# Fitting a helical minibinder to a cold-shock domain

A tryptophan on a β-strand is the most distinctive residue of this site on the target, a CSD (cold-shock domain)-containing protein. With a tyrosine and two phenylalanines, it forms an aromatic surface bordered by charged side chains. All structures and outcomes here come from predictions of the interface, and none has been checked by experiment.

The target sequence is: MKGKVKWFNVTKRYGFIVREDKGPDAFVHASDVEGGQTLREGETVEFELGQDDRGRPKAVQVRVIT

The 84-residue starting minibinder is: SNLSPTAQWLLVVLLDVLREELREFLRELRRRGQGRSRRLIRRYFRQEVAEFREAIYPQMGVNEEAERVIREFRRRFREMVRRN

A model of the two together, with the target as the first chain:
């Protein structure tokens, strides 16, 4: 699935992705970004929908594609 | 609090992100002999509430439900601080 980084807090290392499918914004933490890198507002990403330890939805396997 | 399911989810997710940061902040204060400094803890609390507000507005817009989420965050985060 593709999306665009809506905003990302580099200090707290989390943010939200606007999904191309118009679904709810996807939560992302840097630990789920391939390579462990932080994101920037406006970057185009590819990702999967997954769950955290408590079953809450999040973006996983996130990678920047532009 | 009568928050929508989406608002409740945002509140819980963001509180969970902050839990480990809070524990580290309190541990560091204790290492410095400042674990009971109400001034430093109160300053930290205010800073985190302000940052939470900045995170919520892009997700929910500026409206009454967003203000309720921010108030509920303040309440739950204060309780979290008291318990740690």
């Amino acid at each position: 699935m593709k999306g665009k980084v809506k905003w990302f807090n580099v200090t707290k290392r989390y943010g939200f992705i606007v999904r191309e499918d118009k679904g709810p914004d996807a939560f992302v933490h840097a630990s789920d970004v391939e390579g462990g890198q932080t994101l920037r507002e406006g970057e185009t990403v590819e990702f999967e929908l997954g769950q955290d330890d408590r079953g809450r939805p999040k973006a996983v396997q996130v990678r920047v594609i532009t | 609090s009568n928050l929508s399911p989406t608002a409740q989810w945002l509140l819980v997710v963001l509180l969970d992100v902050l839990r480990e940061e809070l524990r580290e902040f309190l541990r560091e204060l204790r290492r410095r002999g400042q674990g009971r400094s109400r001034r430093l803890i109160r300053r930290y609390f205010r800073q985190e509430v302000a940052e939470f507000r900045e995170a919520i507005y892009p997700q929910m817009g500026v409206n009454e439900e967003a203000e309720r989420v921010i108030r509920e965050f303040r309440r739950r985060f204060r309780e979290m601080v008291r318990r740690n």

In the binder's first helix, W9, L10, V13, L14 and V17 cover the target's Y14, F16 and F27, while D16 pairs with target R56. In its second helix, A55, P58 and Q59 gather around target W7. Binder E21, E48 and E51 form salt bridges with target K12. Each trial makes replacements in the current lead, which at first is this starting design.

## E21R and Q59R

What happens when arginine replaces both E21 and Q59 of the binder?

Predicted affinity is lower. E21 had paired with target K12, and Q59 had hydrogen-bonded to target W7 and D25. The variant has no reliable pose from which to read new contacts. Repulsion between R21 and the lysine is plausible, but this trial cannot separate the replacements.

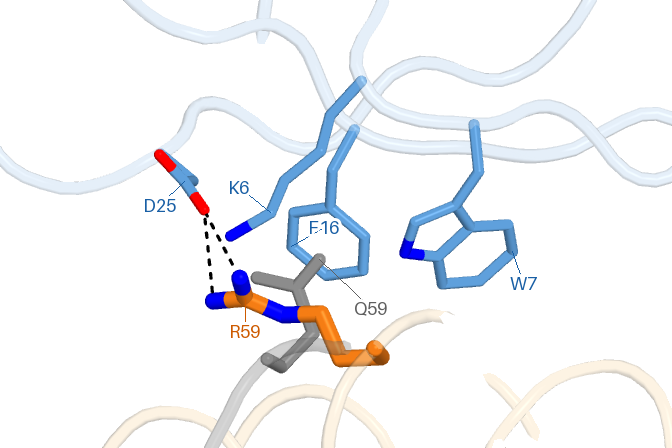
Q59R is shown with the old side chain in gray, the new one in orange, and target K6, W7, F16 and D25 in blue. In every panel, a dashed line is a polar contact in that particular model; the text follows the consensus of the predictions, so the two can differ.

## L14Q

How does the binder fare with L14Q in its first helix?

The replacement is expected to hurt. Leucine rests against target Y14, whereas the glutamine variant cannot be placed with confidence. A polar amide is probably a poorer cover for that aromatic ring.

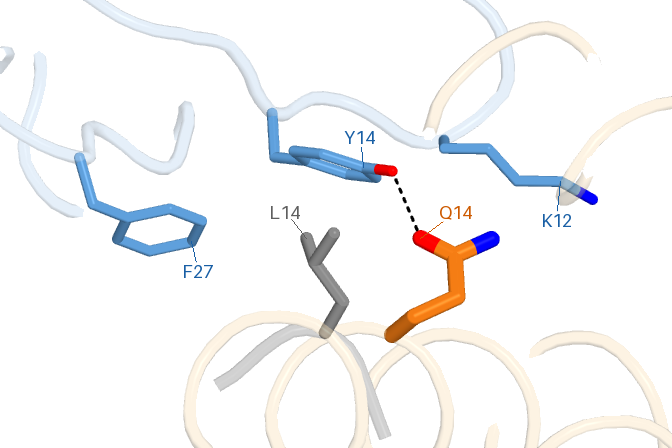
L14Q is shown with target K12, Y14 and F27.

## Q59L

What does Q59L do in the binder's second helix?

It lowers predicted affinity. Glutamine lies against target W7 and F16 while hydrogen-bonding to W7 and D25. Leucine has similar bulk but no polar tip, which may explain why the modelled complex becomes uncertain.

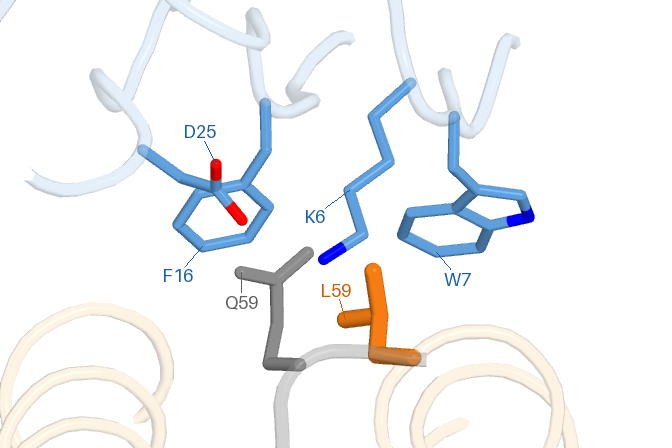
Q59L appears beside target K6, W7, F16 and D25.

## Q59E

What if the same binder position turns acidic, with Q59E?

Predicted affinity is about the same, and the current lead keeps glutamine. Glutamate retains the hydrogen bond to target W7 and the contact with F16. It gains a salt bridge to target K6, but now sits against the like charge of D25 without a hydrogen bond. These effects may offset each other.

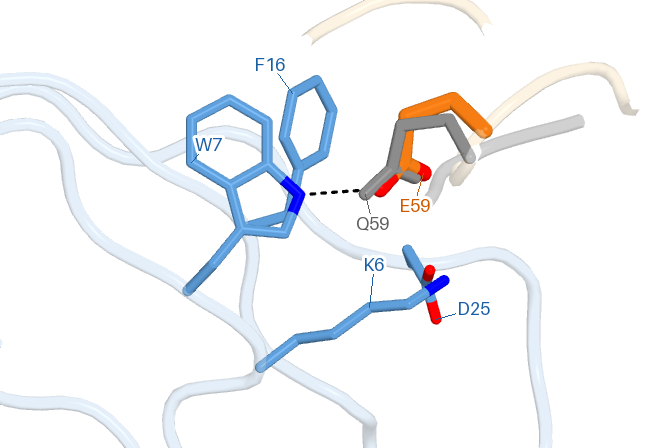
Q59E is drawn among target K6, W7, F16 and D25.

## Q59R

How does Q59R behave on its own?

Predicted affinity falls, so this replacement needs no contribution from E21R to do harm. No dependable arrangement takes the place of glutamine's bonds to target W7 and D25. Arginine could in principle pair with the aspartate, but it is longer, cannot accept a hydrogen bond from tryptophan, and may be repelled by target K6.

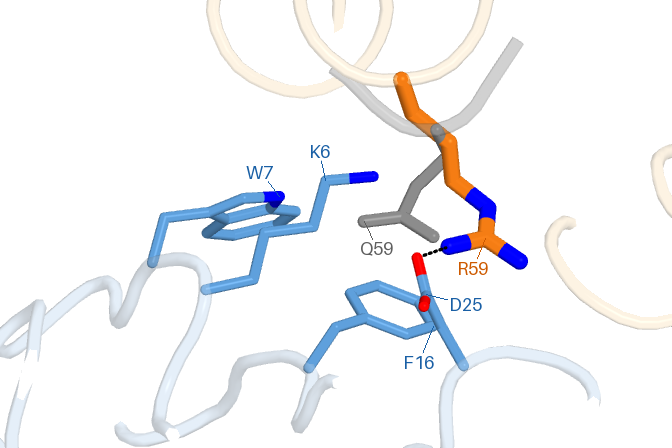
Q59R is shown with target K6, W7, F16 and D25.

## E51Q and A55Y

What comes of combining E51Q and A55Y in the second helix?

Together they are expected to hurt. In the current lead, E51 pairs with target K12 and A55 touches target W7, while the variant's contacts are unresolved. Losing the charge, crowding the tryptophan with a large ring, or both could be responsible.

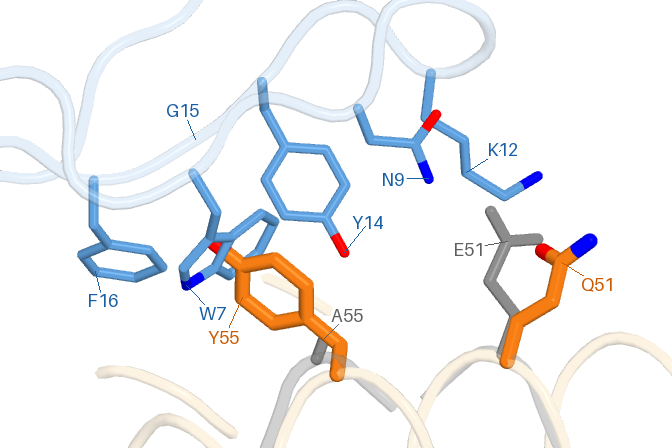
A55Y and E51Q are laid onto the earlier design's pose, near target W7, N9, K12, Y14 and F16.

## Q59V

What is the effect of Q59V in the binder?

The variant has lower predicted affinity and no trustworthy pose. Valine is short and nonpolar, so it cannot reproduce glutamine's hydrogen bonds to target W7 and D25. Its branching next to the backbone may also suit the helix poorly.

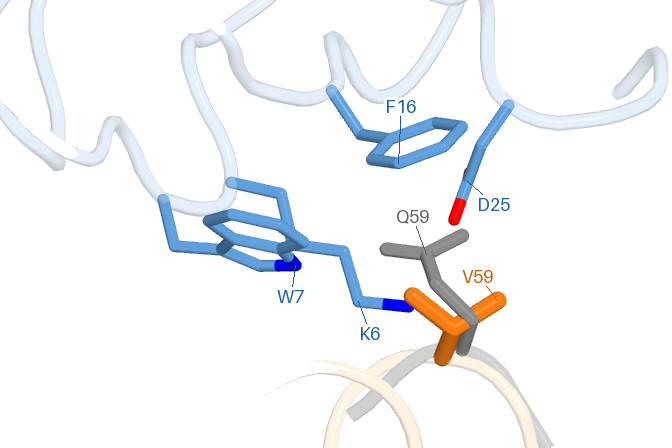
Q59V is overlaid on the earlier design's pose, with target K6, W7, F16 and D25.

## Q59M

And what of the longer, more flexible side chain brought by Q59M?

This too is expected to hurt, and its placement is uncertain. Methionine has the reach to touch target W7 and F16, but lacks glutamine's amide. Of the replacements at binder position 59, only glutamate holds level, which suggests that an oxygen able to accept a hydrogen bond from W7 matters.

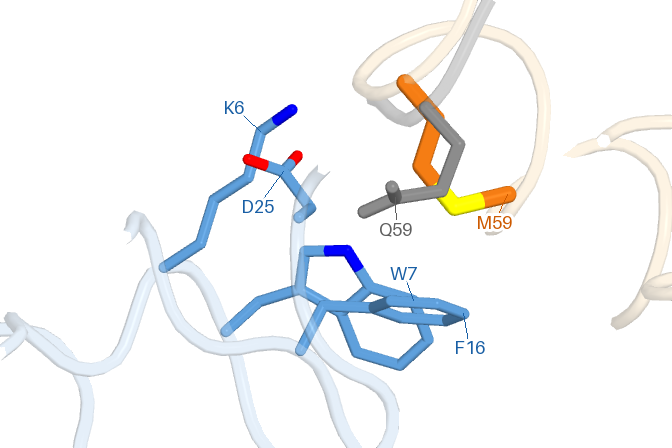
Q59M is laid onto the earlier design's pose beside target K6, W7, F16 and D25.

## E48H

How does E48H, in the second helix, affect the design?

Predicted affinity drops. Binder E48 forms a salt bridge with target K12, and the histidine variant yields no clear binding geometry. Histidine is mostly uncharged at neutral pH, so it probably offers the lysine less attraction.

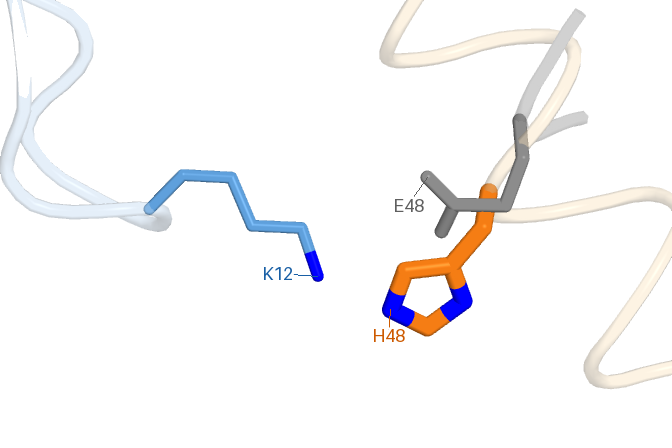
E48H is shown beside target K12.

## E48V

What does E48V do at that same position?

It also lowers predicted affinity, again without a reliable pose. Valine cannot form glutamate's salt bridge to target K12. Since quite different side chains both fall short, the missing negative charge is the simplest explanation.

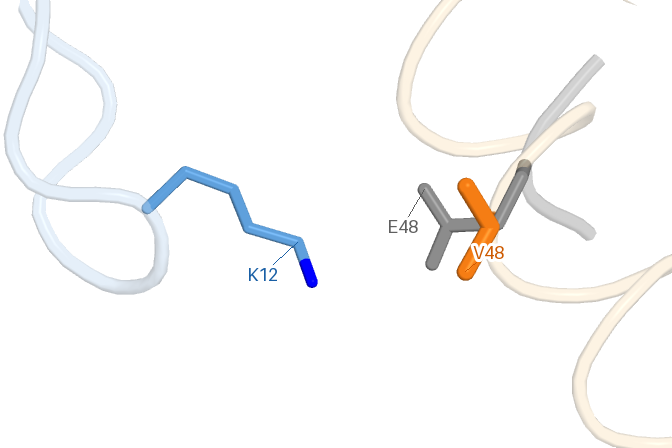
E48V is drawn with target K12.

## P58L

What follows from P58L in the binder's second helix?

Predicted affinity is higher, and this variant becomes the current lead. Both proline and leucine lie against target W7, so the contact partner alone does not explain the gain. Leucine may fit the indole ring better, and it restores the backbone NH that proline lacks, which could steady the helix.

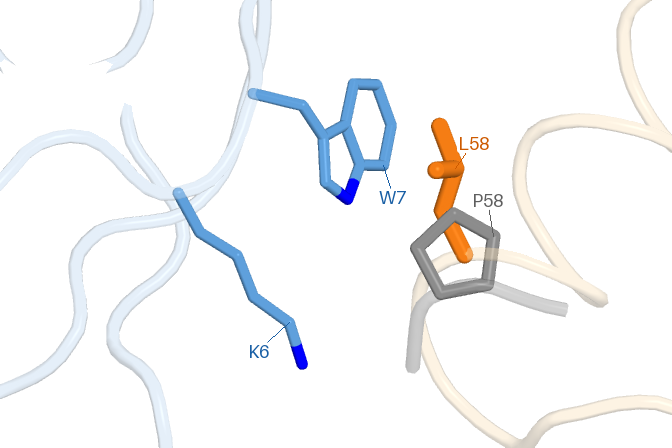
P58L appears with target K6 and W7.

## A55F

With L58 in place, how does the binder respond to A55F?

Predicted affinity is much lower. Alanine sits against target W7, and with phenylalanine the binder has no well-defined placement. There is probably room here for little more than a methyl group, a reading that also fits the trial containing A55Y.

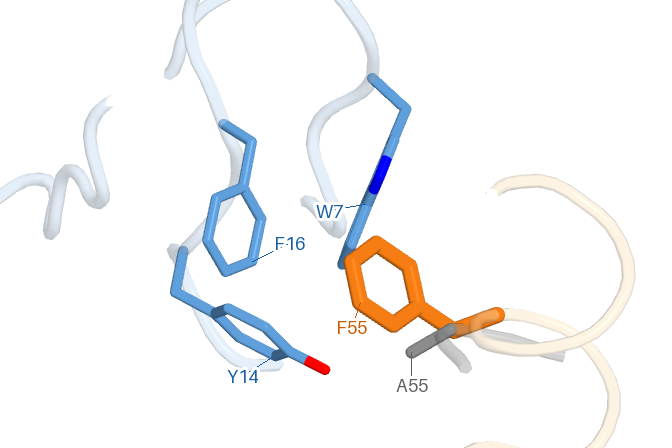
A55F is superimposed on the earlier design's pose, with target W7, Y14 and F16.

## L10G and E21V

What happens when the first helix takes both L10G and E21V?

The pair is expected to hurt badly. Binder L10 had touched target F16, and E21 had paired with target K12, but the new contacts cannot be read with confidence. Glycine removes a hydrophobic side chain and can loosen a helix, while valine removes a charge. Their shares of the loss are unknown.

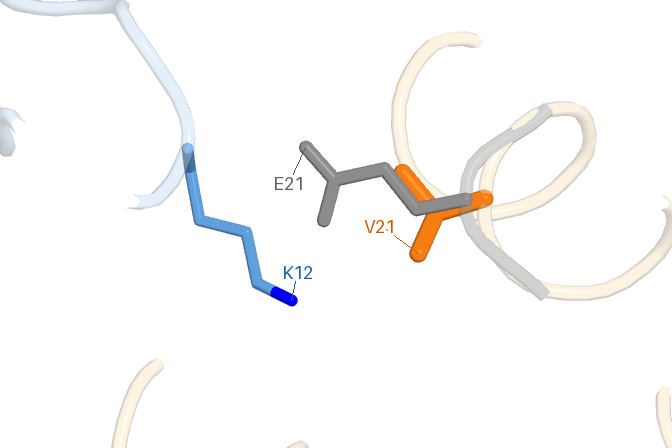
E21V is shown next to target K12.

## T6Y

What does T6Y do near the start of the first helix?

It raises predicted affinity greatly and joins P58L in the current lead. Threonine makes no consistent contact with the target, whereas tyrosine reaches P24 in a target loop. Aromatic rings stack well against proline, so the gain plausibly comes from extending the interface. Elsewhere, binder V17 gains contact with target K12, and binder E21 loses its salt bridge to that lysine.

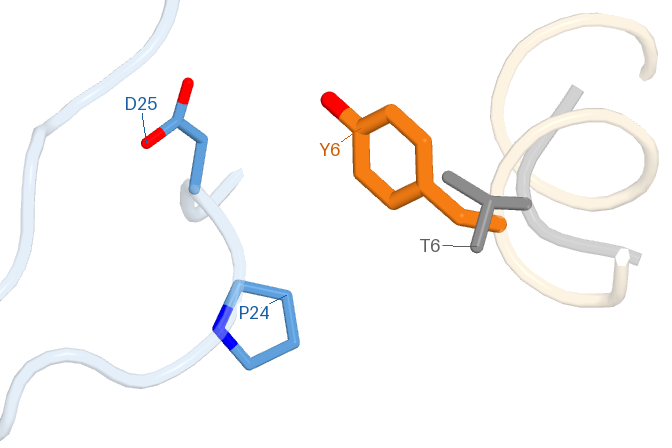
T6Y is drawn with target P24 and D25.

## E51L

How does the design fare with E51L in the second helix?

Predicted affinity is lower. Leucine still touches target K12, but the salt bridge is gone. Binder V17 also loses contact with target K12 and F27, as does binder F52 with K12. Although binder E21 regains its salt bridge, a charge there apparently does not make up for these losses.

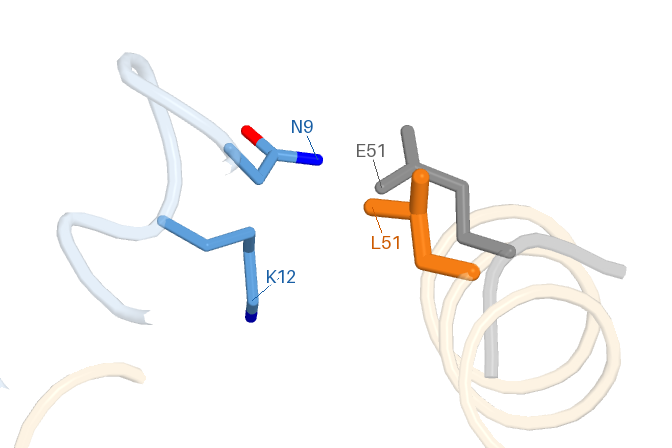
E51L appears beside target N9 and K12.

## V12G and E21S

What results from making V12G and E21S together in the first helix?

The pair is expected to help, and both enter the current lead. Binder V12 had rested against target R56, and E21 against target K12, while the smaller residues only graze those partners. Elsewhere, binder W9 gains a hydrogen bond to the backbone of target P57, binder L14 reaches target F16, and binder E51 hydrogen-bonds to target N9. Trimming the side chains may let the helices settle more favorably, though neither replacement can be credited alone.

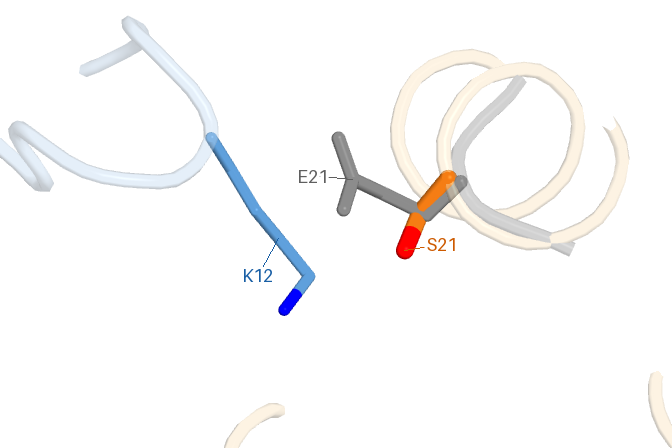
E21S is shown with target K12.

## V13P and E54T

What about V13P in the first helix together with E54T in the second?

Predicted affinity falls steeply. Proline keeps valine's contact with target F27 and adds one with R56, while binder position 54 has no lasting target contact before or after. However, binder L14 parts from target F16, and binder F52 from target K12. A proline distorting the middle of the helix is the likelier cause, but the trial does not isolate it.

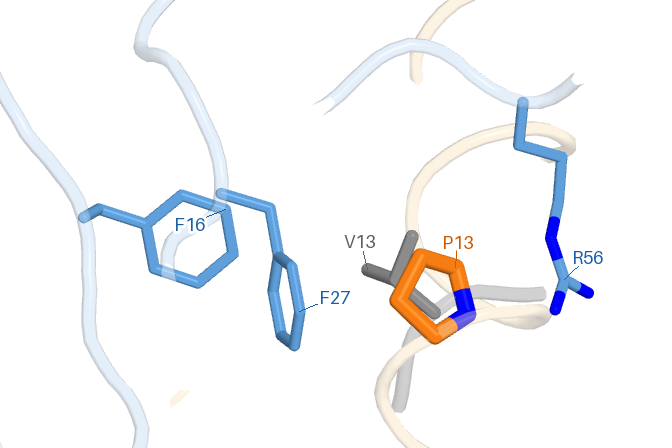
V13P is drawn among target F16, F27 and R56.

## L58A

What is the effect of L58A in the second helix?

Predicted affinity is essentially unchanged, so the current lead retains leucine. Alanine preserves both the contact with target W7 and the backbone hydrogen bond to target K6, though binder L14 loses touch with target F16. The earlier benefit of P58L may therefore owe more to removing proline than to adding bulk.

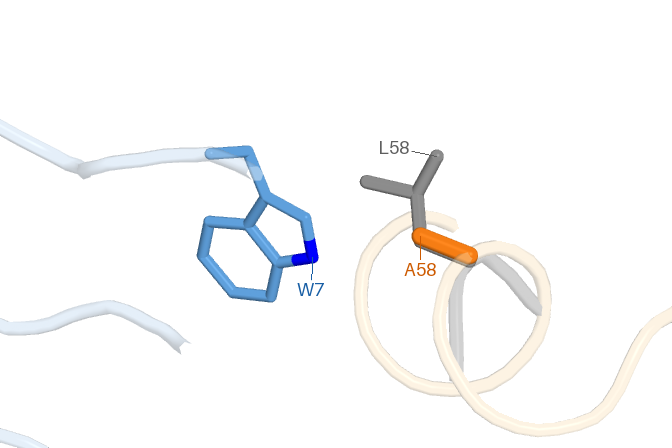
L58A is shown beside target W7.

## T6Y, V12G, E21S and P58L together

The best design overall carries these four replacements. Its predicted affinity is far higher than that of the starting design, and its interface is modelled with confidence.

Its sequence is: SNLSPYAQWLLGVLLDVLRESLREFLRELRRRGQGRSRRLIRRYFRQEVAEFREAIYLQMGVNEEAERVIREFRRRFREMVRRN

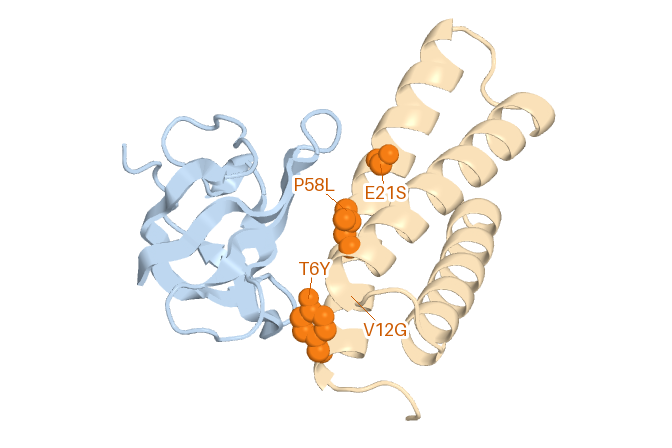
The whole final complex has the target in pale blue and the binder in pale orange, with the side chains that differ from the start as orange spheres.

What, then, does this target want from a binder?

The predictions favor a hydrophobic helical face, made of binder W9, L10, V13, L14 and V17, over target Y14, F16 and F27. A tyrosine at binder position 6 extends that face to target P24, and binder D16 pairs with target R56. Around target W7, they favor a small residue at binder position 55, leucine or alanine over proline at 58, and glutamine or glutamate at 59. Target K12 appears best served by glutamates at binder positions 48 and 51, while positions 12 and 21 can be small, at least in combination.

The predictions argue against a polar side chain such as glutamine at binder position 14, a large ring at 55, nonpolar residues or arginine at 59, and loss of the charge at 48 or 51. Glycine at 10 and proline at 13 also look unfavorable, although the evidence for each comes only from paired replacements.